The target is a DUF4296 domain-containing protein: MVQRLAVLGLAVLIIAGCKKQEQTKFTPPPDGKVTKELADKYIKAAKALELAIVRHQTYIRDFMRRFKIDSLSQLQDTAFIREHPEVMDAWQRLQRRWKEAEQDAYRRAGLTEDAFNWIGMALTDTINADIREYVQKALTAE

The starting binder was a 114-residue nanobody: QVQLVESGGGLVQVGGSLRLSCVVSGSFSPSLSIGWYRQAPGKRREMVADINPFGFTNYAGSVKGRFTISRDNAKKTSYLQMNNVKPEDTGVYYCRLFRFLDYWGQGTQVTVSS

The two are predicted to dock like this:
């Protein structure tokens, strides 16, 4: 157990320790328009996320094989959870690993999670129809 | 072209149950996240529940323990099981695909009557 304070494991790594963990707040453009710069970052993040998802699916498959789980819905069964704490510990570690991979994809693309989410929503607005088409072509190309 | 069609809405009595379905037509990536949102008259659209490709779920506090989201990628379908419904659950429920481009359905009305 990490003692008091935000000193968790590698405390220097924690939210305050690594400096780079401090997220710059994203302020949406007031006109609601997705610039090409934001679109390019969104594309980079989305492609990184897709690769991360494929990789993490392998970890999920290995987890299910190791613990002889037929369906992930078993992990929402209260009785199963209570009787198999070792399975839930492993599952929680996978959840943290995924969260880290997701955040890394945003960060490497130069986005915060808030910025990525805002761009995705903004691309559904008709004022962004042309830039949405640009993004769509990039995400469906090789 | 991706289209989302919600179904299963209607009238339901307080304390009752209702199951919403969202069927995706066209290209569907199992790497997308699926969400359910709702909008009551005069209010902003709000998140109700979402589920990512790995089955990790999030719920709005107002629905935790009463609603359950699920997905069936083989059927390109998401379900929202609504149990023990309350009057404040009344609204138009929308399905959303997101993470790599957002897509929204047209919505299905849920009305909770006393």
């Amino acid at each position: 157990m990490v003692q008091r304070l935000a000193v968790l494991g590698l405390a220097v790594l924690i939210i305050a320790g690594c400096k780079k963990q401090e997220q710059t707040k994203f302020t949406p453009p007031p006109d609601g328009k997705v610039t090409k710069e934001l679109a390019d970052k969104y594309i980079k993040a989305a492609k990184a996320l897709e690769l991360a998802i494929v990789r993490h699916q392998t970890y999920i498959r290995d987890f299910m094989r190791r613990f002889k789980i037929d369906s992930l819905s078993q992990l929402q069964d209260t009785a199963f959870i209570r009787e198999h704490p070792e399975v839930m510990d492993a599952w929680q570690r996978l959840q943290r690993r995924w969260k880290e991979a997701e955040q890394d994809a945003y960060r490497r693309a130069g986005l915060t999670e808030d910025a990525f989410n805002w761009i995705g929503m903004a691309l559904t607005d008709t004022i962004n129809a042309d830039i949405r088409e640009y993004v769509q072509k990039a995400l469906t190309a090789e | 072209q991706v289209q989302l069609v919600e179904s299963g809405g209607g009238l339901v009595q307080v304390g009752g149950s209702l199951r919403l379905s969202c069927v995706v037509s066209g290209s569907f990536s199992p790497s997308l996240s699926i969400g359910w949102y709702r909008q009551a008259p005069g209010k902003r659209r709000e998140m109700v529940a979402d589920i990512n490709p790995f089955g990790f779920t999030n719920y709005a506090g107002s629905v935790k323990g009463r609603f359950t989201i699920s997905r069936d990628n083989a059927k390109k379908t998401s379900y929202l099981q609504m149990n023990n419904v309350k009057p404040e659950d009344t609204g138009v429920y929308y399905c959303r695909l997101f993470r790599f481009l957002d897509y929204w359905g047209q919505g299905t009305q849920v009305t909770v009557s006393s």

The site was mostly helical. The binder's CDR1 and CDR2 rested against a patch around target Ile53, Trp91 and Trp98, while CDR3 reached from target Tyr42 and Leu49 across to Met121, Arg132 and Gln136. Numbering runs sequentially along each chain and follows no antibody scheme.

Every structure and binding verdict here was computed, and none was measured. Each mutant was built on the best design so far, called the template.

## Mutant 1: Asp102Lys

Asp102 in CDR3 lay against target Gly120, hydrogen-bonded to the Met121 backbone, and bonded to Arg132 through its own backbone. If I had to sum up the prediction, it'd be "far worse." No reliable pose emerged, though a lysine beside target Arg132 may have been repelled.

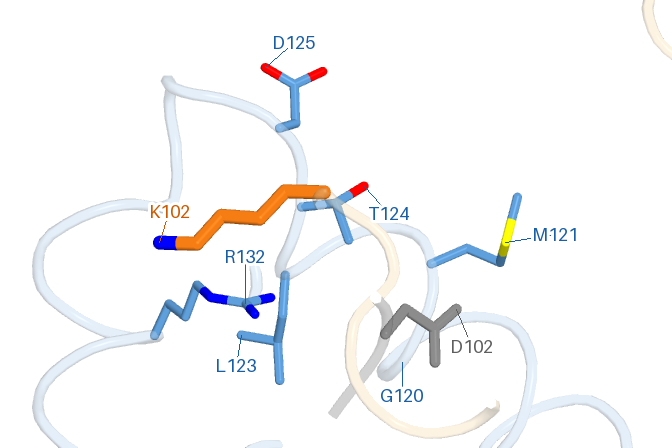
Asp102Lys near target Gly120, Met121 and Arg132, with the old side chain gray, the new one orange and target residues blue. Here and below, any dashes link polar atoms that lie close in one sampled model; the discussion ignores those that don't recur across predictions.

## Mutant 2: Thr57Ile

Thr57 in CDR2 had no consistent contact with the target. The computed call on isoleucine: worse. The binder could not be placed with confidence, and the contacts don't explain why.

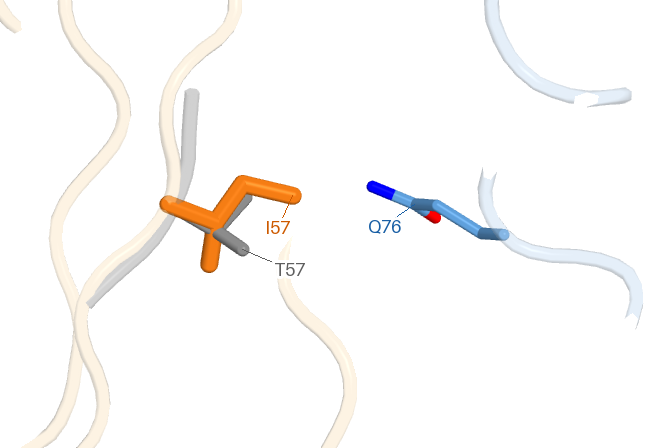
Thr57Ile, shown with target Gln76.

## Mutant 3: Arg96Phe

Arg96 in CDR3 leaned on target Met121. Judged against the template, phenylalanine gave greatly diminished predicted binding. The pose was uncertain; perhaps a rigid ring could not fit where the flexible arginine had.

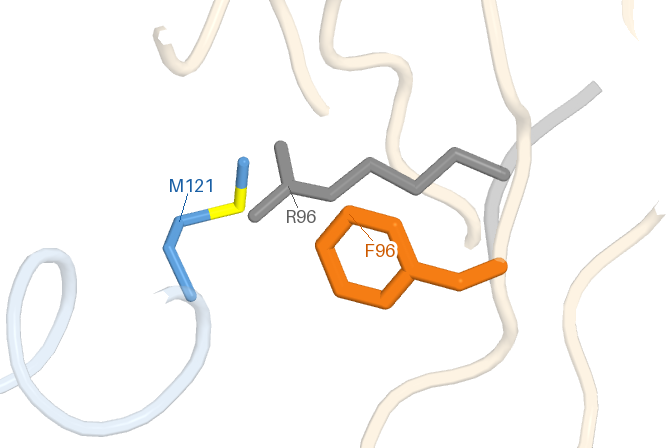
Arg96Phe beside target Met121.

## Mutant 4: Phe56Asn + Arg96Leu + Arg99Phe

Phe56 in CDR2 touched target Trp91, Gln95 and Trp98. In CDR3, Arg96 met target Met121, and Arg99 made a salt bridge to target Glu102 and a hydrogen bond to Asn117. Once these replacements were introduced, the modelled interaction weakened sharply. No dependable pose remained, and the blame can't be assigned to any one change.

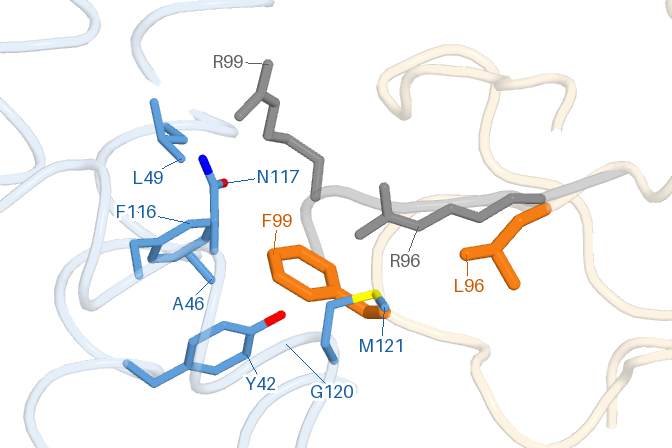
Arg99Phe and Arg96Leu with target Tyr42, Phe116, Asn117 and Met121.

## Mutant 5: Ser31Val + Leu32Tyr + Phe56Ile

In CDR1, Ser31 touched target Ile53 and Leu32 had no regular partner, while Phe56 still lay on target Trp91, Gln95 and Trp98. With these replacements made, the predicted interaction was greatly strengthened, and this became the template.

Val31 covered target Glu50 as well as Ile53, Ile56 kept only target Trp91, and Tyr32 made no lasting contact. Binder Phe54 also reached target Ile60, and Phe100 gained a backbone hydrogen bond to target Tyr42. Valine plausibly suited the greasy Ile53 surface better than serine, but none of the three was tested alone.

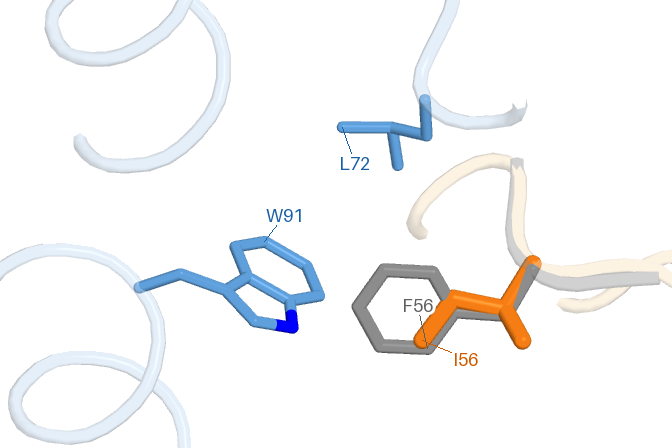
Phe56Ile beside target Leu72 and Trp91.

## Mutant 6: Ser33Thr + Ile56Phe + Arg99Pro

Ser33 in CDR1 had no stable contact, Ile56 touched target Trp91, and Arg99 paired with target Glu102. Predicted binding deteriorated badly versus the template.

In a shifted pose, Phe56 recovered its earlier contacts and Thr33 stayed unengaged. Pro99 met target Phe116 and bonded to Tyr42 through its backbone, while binder Phe100 and Leu101 lost target Phe116 and Leu139, respectively. Proline removed the salt bridge and may also have distorted CDR3.

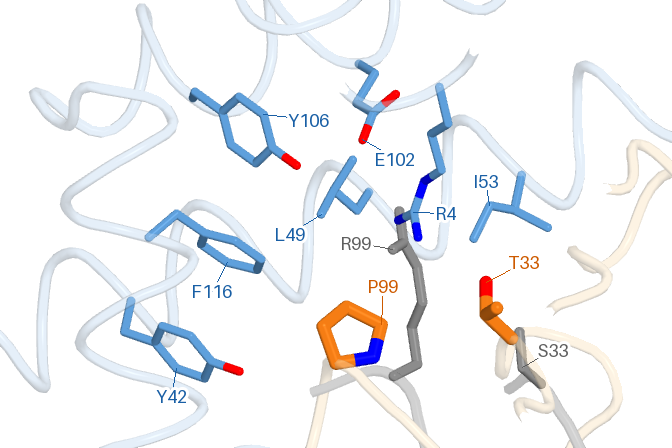
Arg99Pro and Ser33Thr with target Tyr42, Ile53, Glu102 and Phe116.

## Mutant 7: Val31Lys + Phe100His + Asp102Gln

Val31 covered target Glu50 and Ile53, Phe100 sat among target Tyr42, Ala46, Leu49, Glu50 and Phe116, and Asp102 touched target Thr124. In short, the prediction was much worse.

The binder moved, with Lys31 forming a salt bridge to target Glu50, His100 touching only target Leu139, and Gln102 meeting target Gly120. The new charge pair probably could not repay the loss of Phe100's hydrophobic packing.

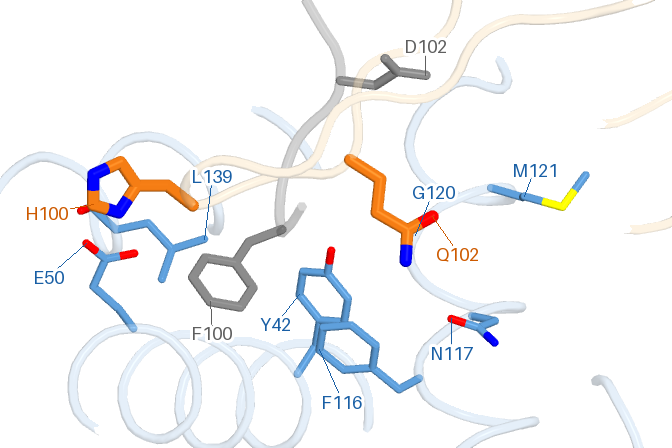
Phe100His and Asp102Gln with target Tyr42, Phe116, Gly120 and Leu139.

## Mutant 8: Asn52Asp

Asn52 in CDR2 had no persistent target contact. The computed call: better, so aspartate joined the template. Asp52 had no partner either, leaving the gain unexplained by contacts.

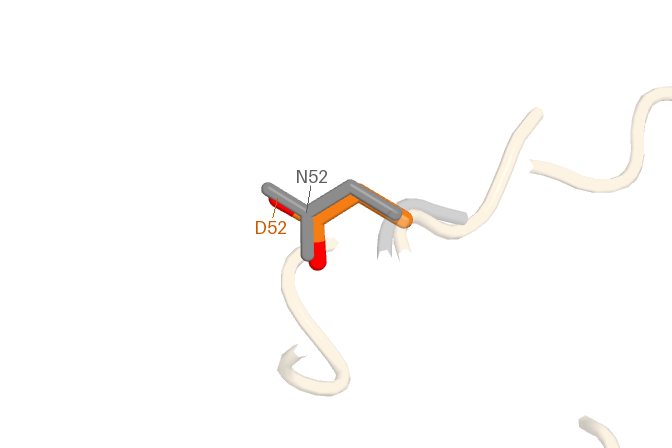
Asn52Asp, with no target residue near enough to draw.

## Mutant 9: Ser29Ala + Phe54Tyr + Leu101Glu

Ser29 in CDR1 grazed target Glu50. Phe54 nestled among target Ile53, His56, Gln57, Ile60 and Trp98, and Leu101 lay along target Arg132 and Gln136. Against the template, this set was expected to bind far more weakly. There was no trustworthy pose, but adding polarity at two packing positions is a likely cause.

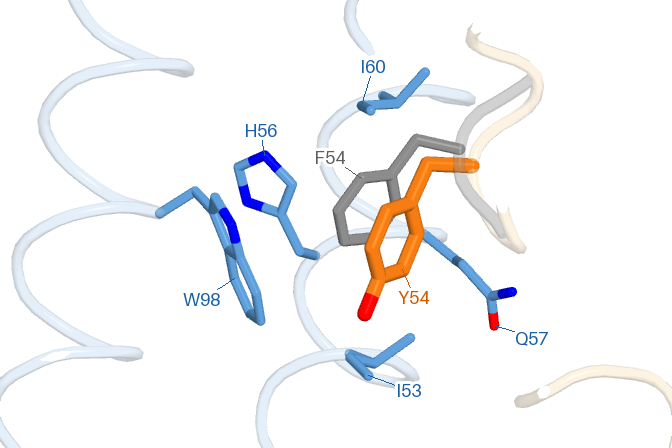
Phe54Tyr among target Ile53, His56, Gln57, Ile60 and Trp98.

## Mutant 10: Asp102Ala

In this template, Asp102 made a backbone hydrogen bond to target Arg132. Once alanine was introduced, the predicted interaction weakened greatly. Ala102 held no steady contact, suggesting that aspartate had helped position the backbone in this version of the loop.

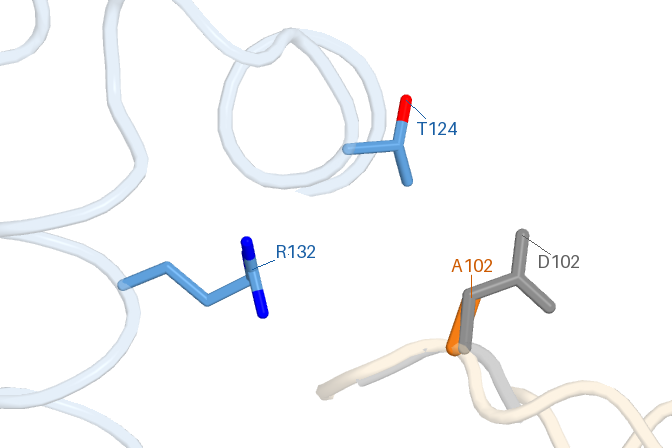
Asp102Ala near target Thr124 and Arg132.

## Mutant 11: Val31Lys + Phe54Asn + Asp102Glu

Val31 rested on target Glu50 and Ile53, Phe54 filled the patch between target Ile53 and Trp98, and Asp102 bonded to target Arg132. With all three replaced, the modelled interaction was severely undermined. No clear pose was found. I suspect the loss of the Phe54 ring, though the other changes could have contributed.

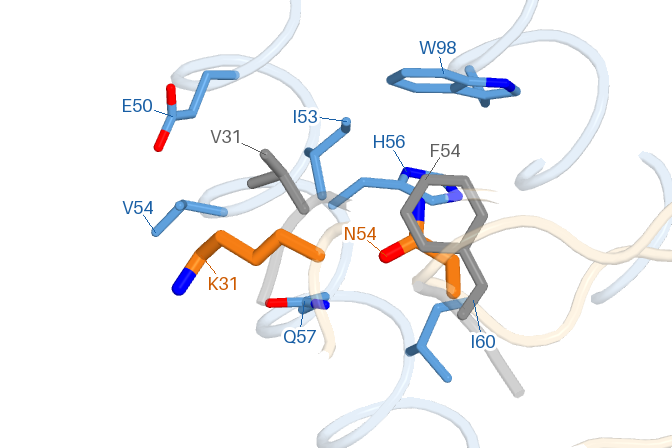
Phe54Asn and Val31Lys with target Glu50, Ile53, Ile60 and Trp98.

## Mutant 12: Ile56Met + Asp102Trp + Tyr103Thr

Ile56 touched target Trp91, Asp102 bonded to target Arg132, and Tyr103 in CDR3 brushed target Arg132 and Gln136. Computed binding fell steeply versus the template. The placement was unreliable, so crowding by the bulky tryptophan is only a guess.

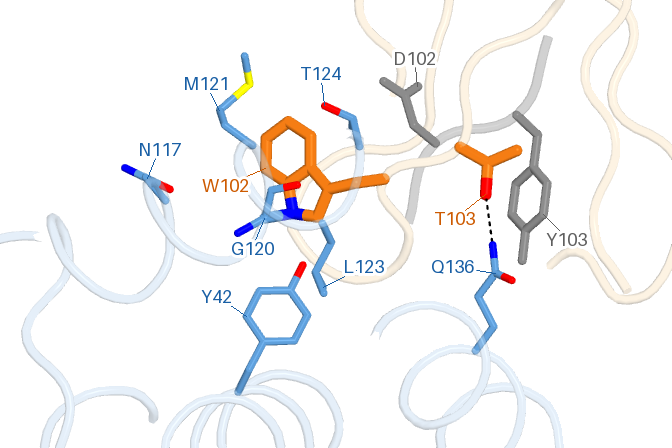
Asp102Trp and Tyr103Thr with target Gly120, Met121, Thr124 and Gln136.

## Mutant 13: Phe54Leu + Leu101Phe + Asp102Asn

Phe54 occupied its patch by target Ile53 and Trp98, Leu101 lay on target Arg132 and Gln136, and Asp102 bonded to that same arginine. My summary of the prediction would be "far worse." No convincing pose emerged. Positions 54 and 101 stayed hydrophobic, so their shape, or the charge lost at 102, may have mattered.

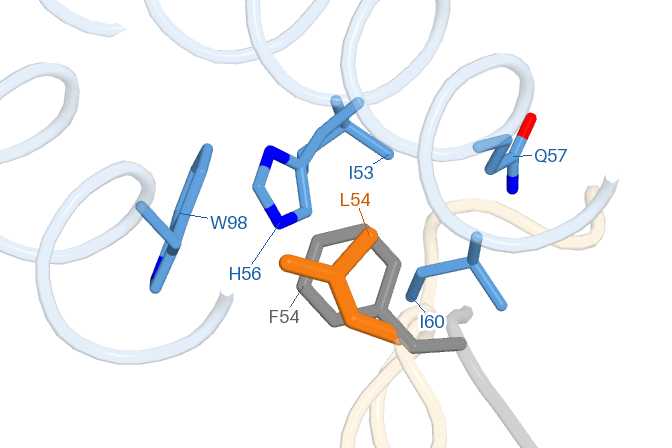
Phe54Leu among target Ile53, His56, Gln57, Ile60 and Trp98.

## Mutant 14: Phe98Trp + Arg99Ser + Asp102Ala

In CDR3, Phe98 had no regular contact, Arg99 by now only skimmed target Tyr42 and Ile53, and Asp102 bonded to target Arg132. The predicted call: better, and this became the template.

The pose shifted, leaving binder Trp98 lightly touching target Tyr42 and Ser99 grazing target Leu139. Ala102 kept the backbone bond to target Arg132. Binder Leu101 gained target Leu123 and Val135, while Phe100 lost target Leu139. Since Asp102Ala alone had fared badly, the changes at 98, 99 or both probably reseated the loop so that alanine was tolerated.

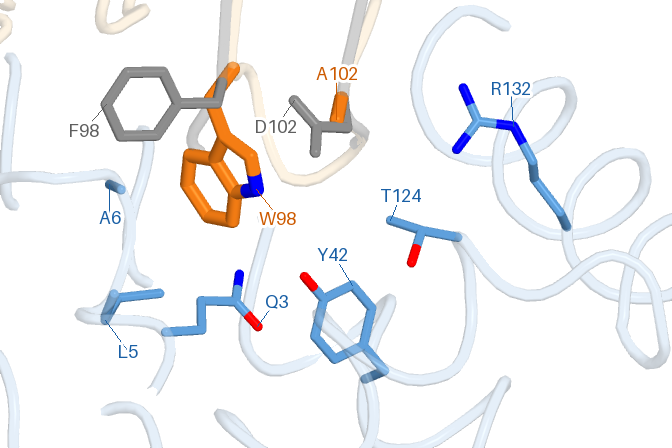
Phe98Trp and Asp102Ala with target Tyr42, Thr124 and Arg132.

## Mutant 15: Phe54Tyr

Phe54 still contacted target Ile53, His56, Gln57, Ile60 and Trp98. Judged against the template, tyrosine conferred much poorer predicted binding. The pose could not be trusted. With only a hydroxyl added, the patch may have lacked either room or a hydrogen-bond partner for it.

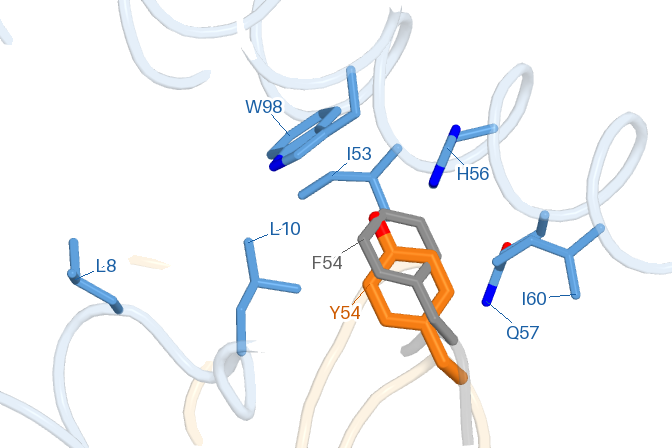
Phe54Tyr with target Leu8, Ile53, His56, Gln57, Ile60 and Trp98.

## Mutant 16: Ser99Lys + Phe100Trp + Tyr103Gln

Ser99 grazed target Leu139 and Tyr103 rested on target Gln136. Phe100 sat against target Ala46, Leu49, Glu50 and Phe116, its backbone bonded to Tyr42. Once these replacements went in, the modelled interaction weakened drastically.

Lys99 formed a salt bridge with target Glu50, and Trp100 added packing against target Tyr42 and Leu139. However, the binder shifted and Gln103 scarcely reached target Gln136. Binder Ser29 and Ala102 lost their hydrogen bonds to target Glu50 and Arg132, and Leu101 lost target Val135. The larger side chains may have gained local contacts by displacing the rest of the interface.

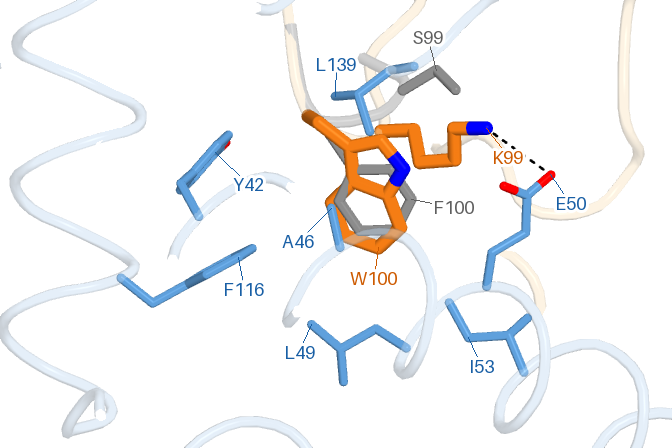
Phe100Trp and Ser99Lys with target Tyr42, Glu50, Phe116 and Leu139.

## The overall best

Mutant 14 came out on top, with predicted binding far better than the start. It carried Ser31Val + Leu32Tyr + Asn52Asp + Phe56Ile + Phe98Trp + Arg99Ser + Asp102Ala, and its interface was modelled with confidence.

Its sequence: QVQLVESGGGLVQVGGSLRLSCVVSGSFSPVYSIGWYRQAPGKRREMVADIDPFGITNYAGSVKGRFTISRDNAKKTSYLQMNNVKPEDTGVYYCRLWSFLAYWGQGTQVTVSS

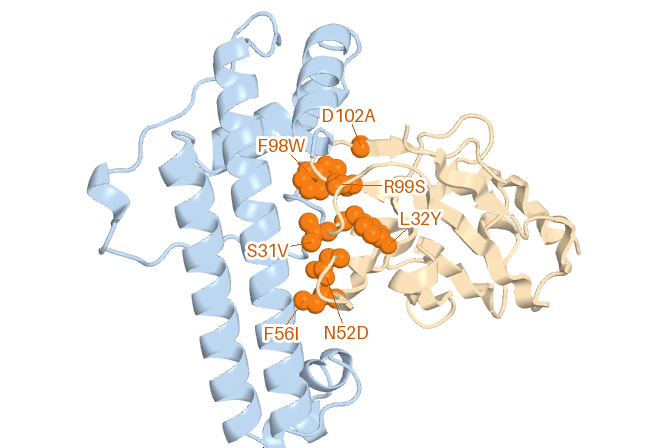
The whole final complex, with the target pale blue, the binder pale orange and side chains that differ from the start as orange spheres.

The predictions favored three hydrophobic anchors on the binder: Phe54 against target Ile53, Ile60 and Trp98; Phe100 against target Ala46, Leu49 and Phe116; and Leu101 against target Leu123, Arg132, Val135 and Gln136. The evidence was firmest for phenylalanine at 54, since 100 and 101 changed only alongside other positions.

Around those anchors, they favored a small hydrophobic residue at 31, serine at 29 bonding to target Glu50, tyrosine at 103 on target Gln136, and aspartate at 52. They also favored a CDR3 backbone placed to hydrogen-bond with target Tyr42 and Arg132.

They argued against tyrosine at 54, isoleucine at 57, phenylalanine at 96 and lysine at 102, and against combinations that made the anchors polar or changed their size, even when a salt bridge to target Glu50 was gained. Alanine at 102 was favored only together with binder Trp98 and Ser99, so those three are best carried as a set.